Mutating a nanobody against a PIN domain protein

A tyrosine sits among hydrophobic side chains and glutamates on a largely helical face of the target, a PIN domain-containing protein from Candidatus Collierbacteria. All structures and outcomes here are computed predictions, and real binding may differ.

Target sequence: MVADKQLEFIVDSSVFIAYLLPDETLPHSITSVINKFIKNQADFIAPTILKYEIGNALKSSVKQKRVEAAEALEIFETFLEFPIHFLSPNYSKTLQLSIQHNLTFYDASYLCLAQEKKVKLLTLDKKLLACLPK

Starting nanobody: QVQLVESGGGLVQAGGSLRLSCAASGFTGTVWRMEWYRQAPGKEREGVAAIWSFGHGTRYADSVKGRFTISRDNAKNTVYLQMNSLKPEDTAVYYCNVDLPVPRRGLAAYWGQGTQVTVSA

Backbone model:
Amino acid sequence: MVADKQLEFIVDSSVFIAYLLPDETLPHSITSVINKFIKNQADFIAPTILKYEIGNALKSSVKQKRVEAAEALEIFETFLEFPIHFLSPNYSKTLQLSIQHNLTFYDASYLCLAQEKKVKLLTLDKKLLACLPK
Amino acid sequence: QVQLVESGGGLVQAGGSLRLSCAASGFTGTVWRMEWYRQAPGKEREGVAAIWSFGHGTRYADSVKGRFTISRDNAKNTVYLQMNSLKPEDTAVYYCNVDLPVPRRGLAAYWGQGTQVTVSA
Repeated sequence: MVADKQLEFIVDSSVFIAYLLPDETLPHSITSVINKFIKNQADFIAPTILKYEIGNALKSSVKQKRVEAAEALEIFETFLEFPIHFLSPNYSKTLQLSIQHNLTFYDASYLCLAQEKKVKLLTLDKKLLACLPK
Repeated sequence: QVQLVESGGGLVQAGGSLRLSCAASGFTGTVWRMEWYRQAPGKEREGVAAIWSFGHGTRYADSVKGRFTISRDNAKNTVYLQMNSLKPEDTAVYYCNVDLPVPRRGLAAYWGQGTQVTVSA
């Protein structure tokens, strides 16, 4: 009758950059989740800072001559077409988490949103991974 | 209408070589990622090699590293799989999979119909 609850993930910039500009092997578990998102079988949630992080990473990739400027723009325009749910975390809680875990405020925003929504955080960032419950 | 045409399969003796091609058409924009999968009789479909159109990323399954090479021709929206030192274990139907930009979705995946590769002892 009613389908099972849609899978939801908080996803940070490390996952998207690895998928969009892979210079390393992307883990199978991450690839599987991204494929579900592309097939509309999973929902991705992120704080709006994700857009800035992707933009900055693409700008850096052009500086490093990994991509041409026109290519970076095409990648960014396609990224903006992804149906990501952008939400704001509680900013006071985000500050508390950033101090507690010695994270940047921006990294803590992903952790905070994952805790608030009780949703799994997908990240390749080892500092963020270390903050996740087991 | 998006169309993927795989070619280059066939029968070859162990130790031999084949070159597979997958040509994508019927869309606007750049193919973002092309990947070869294979499925042997009685086994699940597995990823073999992938290439991204942007950056320099490639990926290979451990079973084919050093023997297979993936490459692309972006002007033709075509990806190639050079398969050297073929083994009977490489016998399978090989499928092309591509990611294409789609408005309001970002990317969507499309599959070809497959091409048979048979490696005799």

Numbering runs sequentially along each chain, with no antibody scheme. The starting nanobody, which had no reliable placement on the target, was the first working design.

Step 1 changed F to I at position 54 in CDR2, plus R to N at 104 and A to I at 108 in CDR3, and scored below the start. Losing a ring and a charge left the placement uncertain, with no contacts to explain the result.

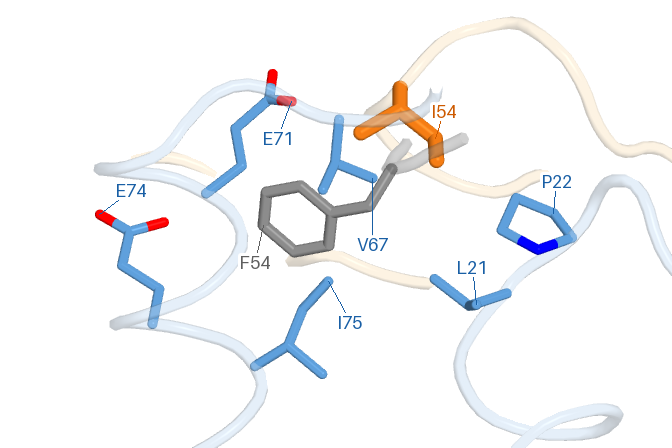
F to I at position 54 near target E71, E74 and I75, with the old side chain gray, the new one orange and target residues blue. These views use one predicted model apiece and draw its polar contacts as dashes; some don't hold up in repeat predictions, and the text doesn't count them.

Step 2, W to K at position 52 in CDR2, came out behind in the prediction. A flexible cation replaced a broad aromatic ring, but neither version docked convincingly.

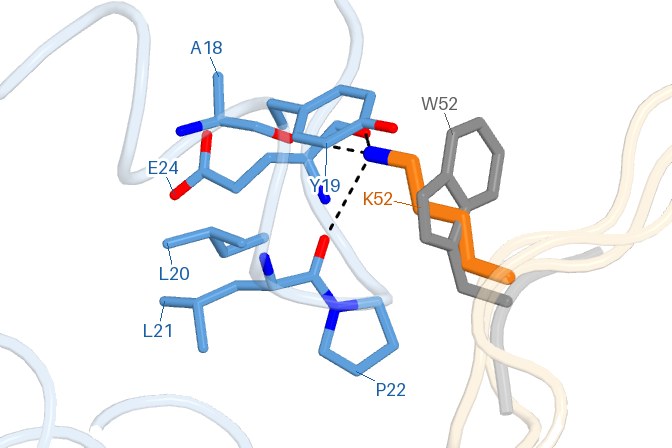
W to K at position 52, near target L20, L21 and P22.

Step 3 combined T to D at position 30 in CDR1 with R to W at 104 and R to H at 105, giving a poorer predicted binder. CDR3 lost two arginines, and the binding mode stayed unresolved.

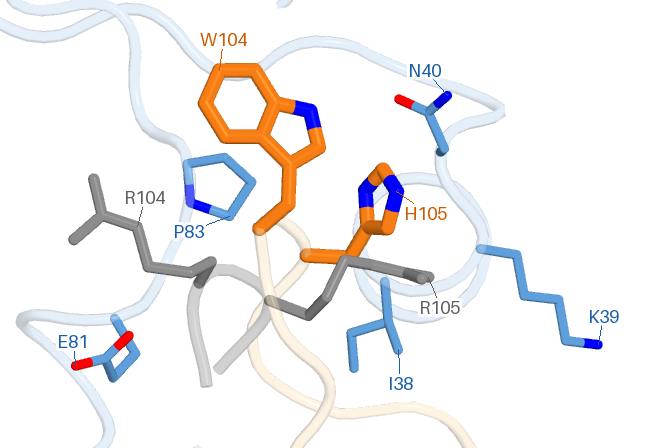
R to W at position 104 and R to H at 105, near target I38, N40 and E81.

In step 4, P to S at position 103 scored below the start. Serine should loosen the CDR3 backbone, but no trustworthy pose emerged.

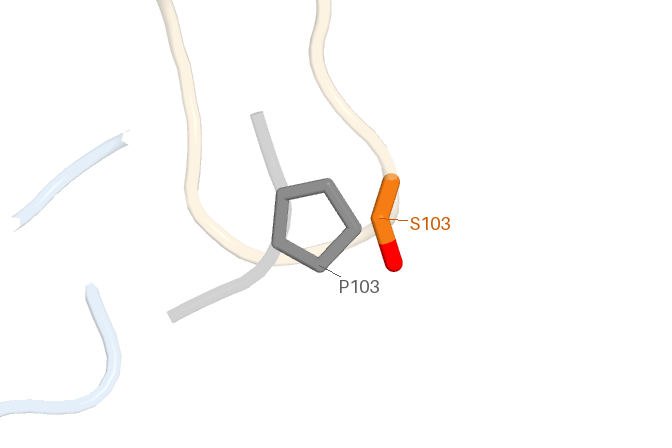
P to S at position 103, with the old binder laid onto the new pose.

Step 5 paired G to D at position 29 in CDR1 with P to K at 101 in CDR3. It came out far ahead in the prediction and became the working design. The nanobody now had a defined pose, in which its K101 formed a salt bridge with target E74 and lay against target T78, while its D29 made no lasting contact. Lysine suits this acidic helix and seems the likelier contributor, though the mutations were not separated here.

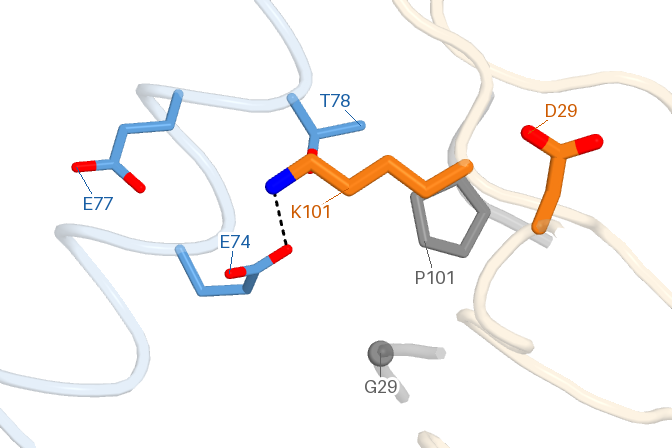
P to K at position 101 and G to D at 29, with target E74, E77 and T78.

Step 6 made G to P at position 55 in CDR2, with R to Q at 105 and L to M at 107 in CDR3, and the modelled interaction got weaker. Proline reached target L21, P22, V67, E71 and I75, where glycine had only grazed E71. However, glutamine lost arginine's hydrogen bond to the target I38 backbone, and methionine traded target Y19 for I38. Binder W32 also moved from target I75 to Y19 and lost hydrogen bonds to E74 and T78. Those losses may have outweighed the added packing.

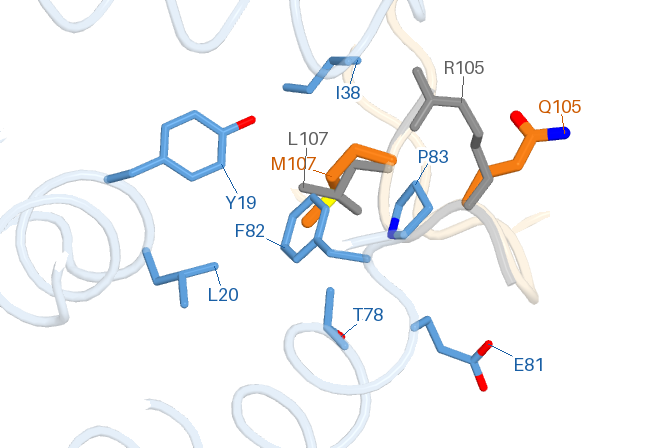
L to M at position 107 and R to Q at 105, near target Y19, I38 and F82.

Step 7 tried G to P at position 55, P to G at 103 and R to P at 105, and scored far below the working design. The pose became unreliable. Binder G55 and P103 had been marginal contacts, but R105 had hydrogen bonded to target I38 and, backbone to backbone, to E81. Proline lacks an amide hydrogen and may have upset that pairing.

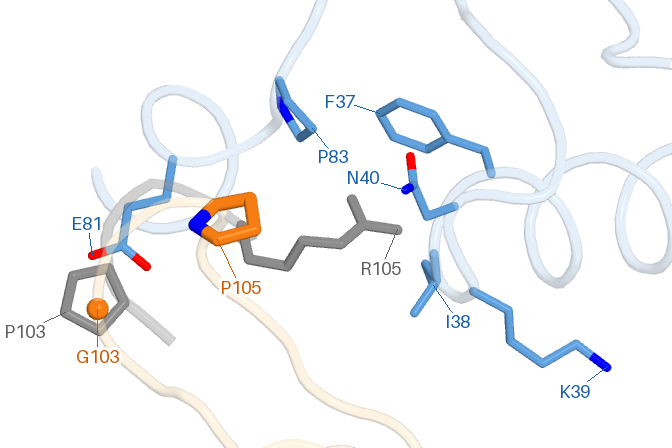
R to P at position 105 and P to G at 103, near target I38 and E81.

Step 8, with F to Q at position 54, R to M at 104 and A to R at 108, was a far poorer predicted binder, with no dependable placement. Binder F54 had rested on target E71, E74 and I75, while binder R104 had a backbone hydrogen bond with E81 and A108 had brushed I38. Losing the ring or crowding I38 could each have contributed.

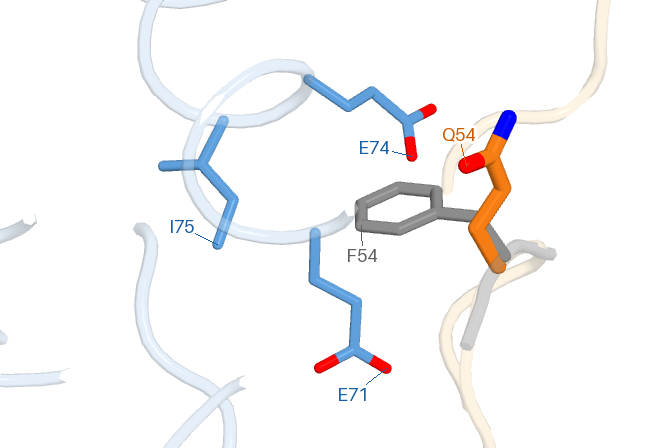
F to Q at position 54, near target E71, E74 and I75.

Step 9 changed only W to I at position 52, and the modelled interaction got much weaker. The tryptophan had hydrogen bonded to the target L20 backbone and covered L21 and P22. Isoleucine has neither its flat surface nor its ring NH, which probably explains why the defined pose disappeared.

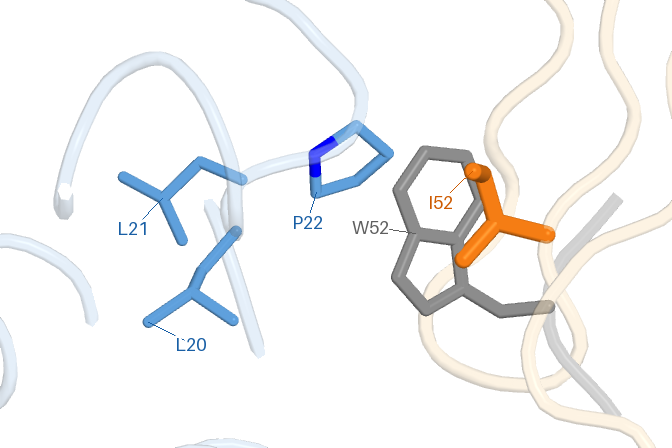
W to I at position 52, near target L20, L21 and P22.

Step 10 made T to S at position 30 in CDR1 and S to G at 53 in CDR2, and came out behind in the prediction. Neither position held a steady target contact before or after, so the contacts offer no explanation.

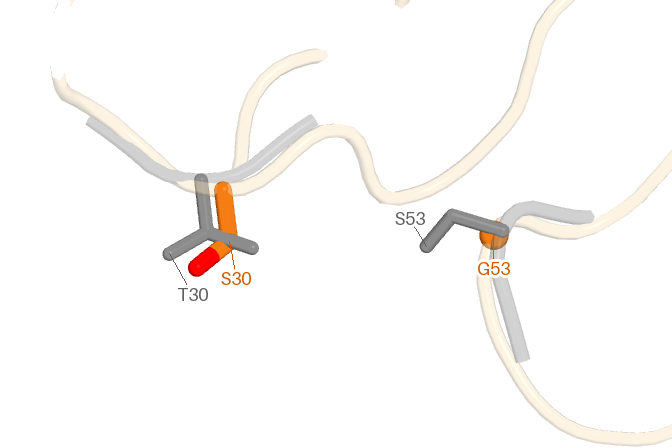
T to S at position 30 and S to G at 53.

Step 11 combined E to I at framework position 46, G to D at 55 and G to P at 106, and scored far below the working design. It could no longer be placed reliably. Binder E46 had only skimmed target H28, but binder G106 had shared a backbone hydrogen bond with target E81, which proline could disrupt. The new aspartate may also have been repelled by target E71.

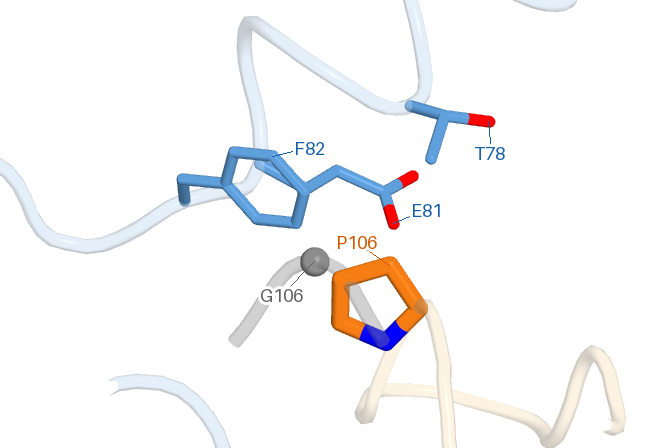
G to P at position 106, near target T78, E81 and F82.

Step 12, A to G at position 108, left the prediction about level and was not kept. Both residues just brushed target I38, suggesting that the methyl group did little.

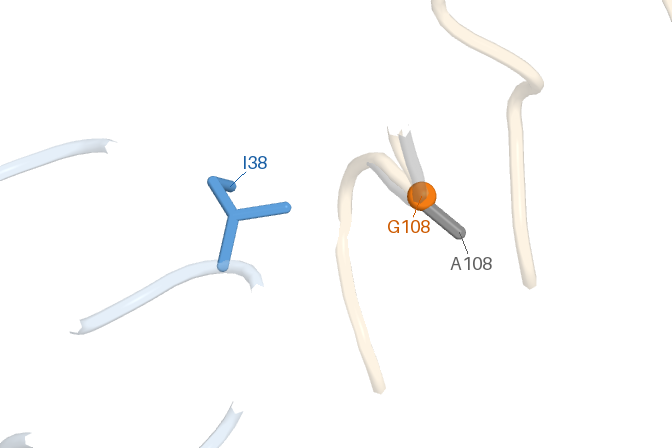
A to G at position 108, beside target I38.

Step 13 brought E to K at position 46, F to L at 54 and A to V at 108, and fell far behind in the prediction. No convincing pose remained. Of the three binder residues, only F54 had made substantial contact, so leucine may be a poor substitute against target E71, E74 and I75, though it was not tested alone.

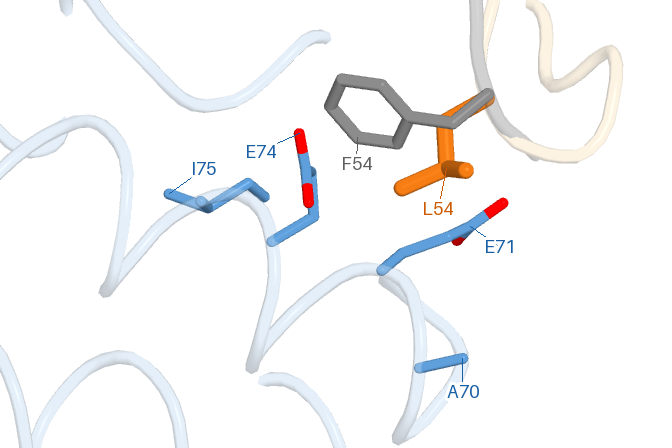
F to L at position 54, near target E71, E74 and I75.

With R to W at position 105 and G to D at 106, step 14 gave a much poorer predicted binder, and the docking became uncertain. Both original residues had paired with the backbone of target E81. A bulky ring and a negative charge beside that glutamate plausibly spoiled the fit.

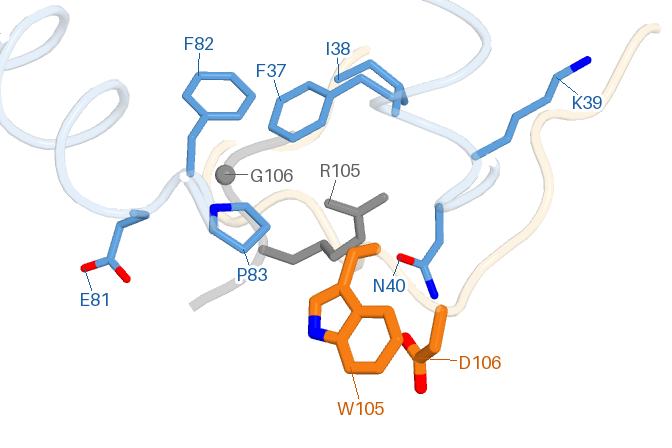
R to W at position 105 and G to D at 106, laid onto the earlier pose near target I38, E81 and F82.

Step 15 made A to S at position 50 in CDR2, with D to L at 99 and A to I at 109 in CDR3. The modelled interaction got stronger, and all three entered the working design. Serine gained contact with target P22, and isoleucine settled against target Y19, where alanine had only grazed I38. Position 99 still touched Y19 lightly, now without a charge. Binder R33 lost its hydrogen bond to Y19, and binder R59 exchanged one to the target L21 backbone for packing against P22. A more hydrophobic setting for the tyrosine may have helped, but no single mutation can be credited.

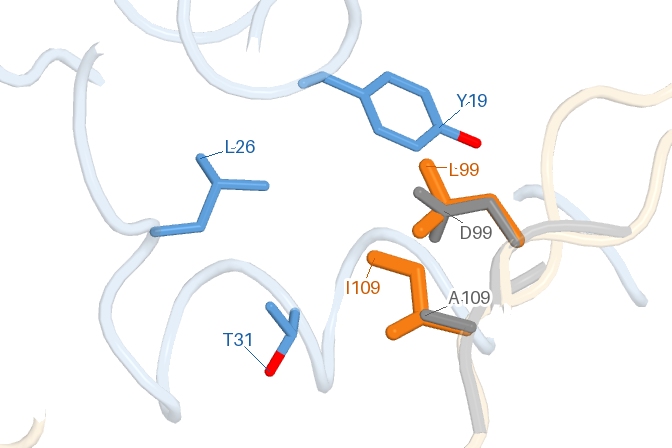
A to I at position 109 and D to L at 99, near target Y19, with the old binder laid onto the new pose.

Step 16, G to P at position 106 and L to R at 107, scored far below the new working design. The leucine had nestled against target Y19, T78 and F82, with a backbone hydrogen bond to Y19, while the glycine made only light contacts. Neither replacement held a steady contact, the pose shifted, and binder W32 and W52 lost interactions too. A charge probably fits this largely hydrophobic patch badly, and proline may have distorted the loop.

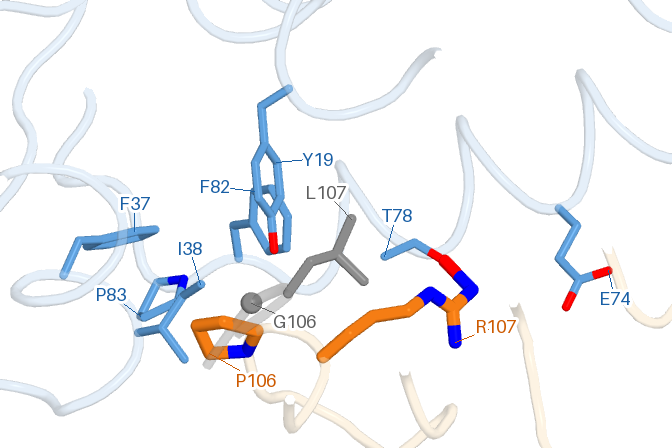
L to R at position 107 and G to P at 106, near target Y19, T78 and F82.

Step 17 changed K to N at position 101 and came out far behind in the prediction. In the working design, the lysine's salt bridge was by now with target E81. The shorter, neutral asparagine scarcely reached target T78, while binder W32 lost its hydrogen bond to T78 and binder F54 its contact with E74. This single mutation suggests that reach and positive charge matter here.

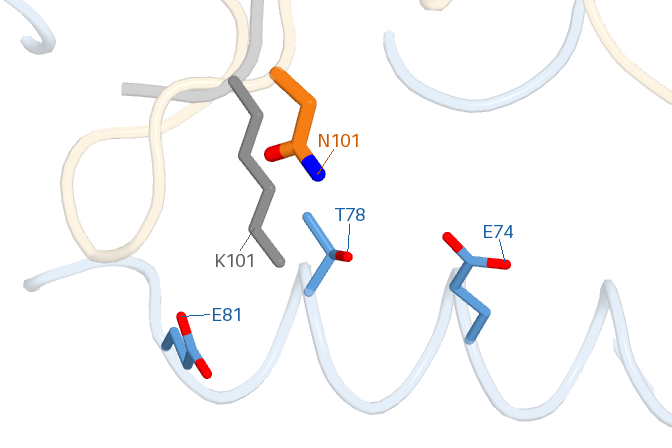
K to N at position 101, near target E74, T78 and E81.

Step 18, S to G at position 53 alone, gave a better predicted binder and was kept. Neither residue made steady target contact, but binder R33, E35 and Y37 gained hydrogen bonds to the backbones of target L21, D23 and E24, respectively. Binder W52 let go of target L21, and F54 of I75. Glycine may have let CDR2 relax and the interface resettle. Step 10 had included this mutation and scored lower, but with a second change and on an earlier design, so the benefit seems to depend on context.

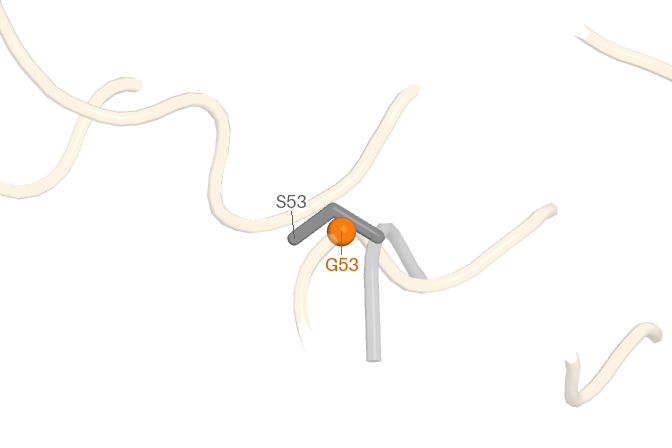
S to G at position 53.

The design from step 18 was the best overall, far ahead of the start in the prediction and with a confidently modelled interface. It carried the new residues D29, S50, G53, L99, K101 and I109.

Final nanobody: QVQLVESGGGLVQAGGSLRLSCAASGFTDTVWRMEWYRQAPGKEREGVASIWGFGHGTRYADSVKGRFTISRDNAKNTVYLQMNSLKPEDTAVYYCNVLLKVPRRGLAIYWGQGTQVTVSA

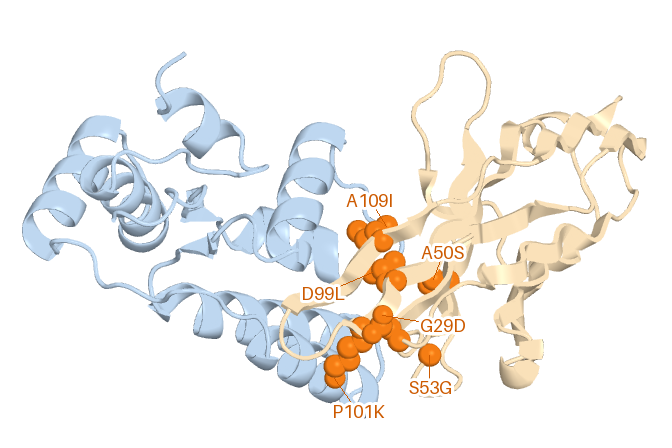
The final complex, with the target pale blue, the binder pale orange and side chains that differ from the start as orange spheres.

Against this target, the predictions favor a long, positive side chain at binder position 101 to meet target E81, with hydrophobic L107 and I109 around target Y19. They also favor aromatics along the acidic helix: binder W32 against target L20, I75 and T78, W52 against P22, E71 and I75, and F54 against E71 and E74. Polar binder residues at 33, 35 and 37 add hydrogen bonds to the target backbone between L20 and E24. The clearest things to avoid are isoleucine at 52 and asparagine at 101. Less certainly, since they came in combinations, the predictions also disfavor replacing F54, putting proline at 105 or 106, or adding a charge at 106 or 107.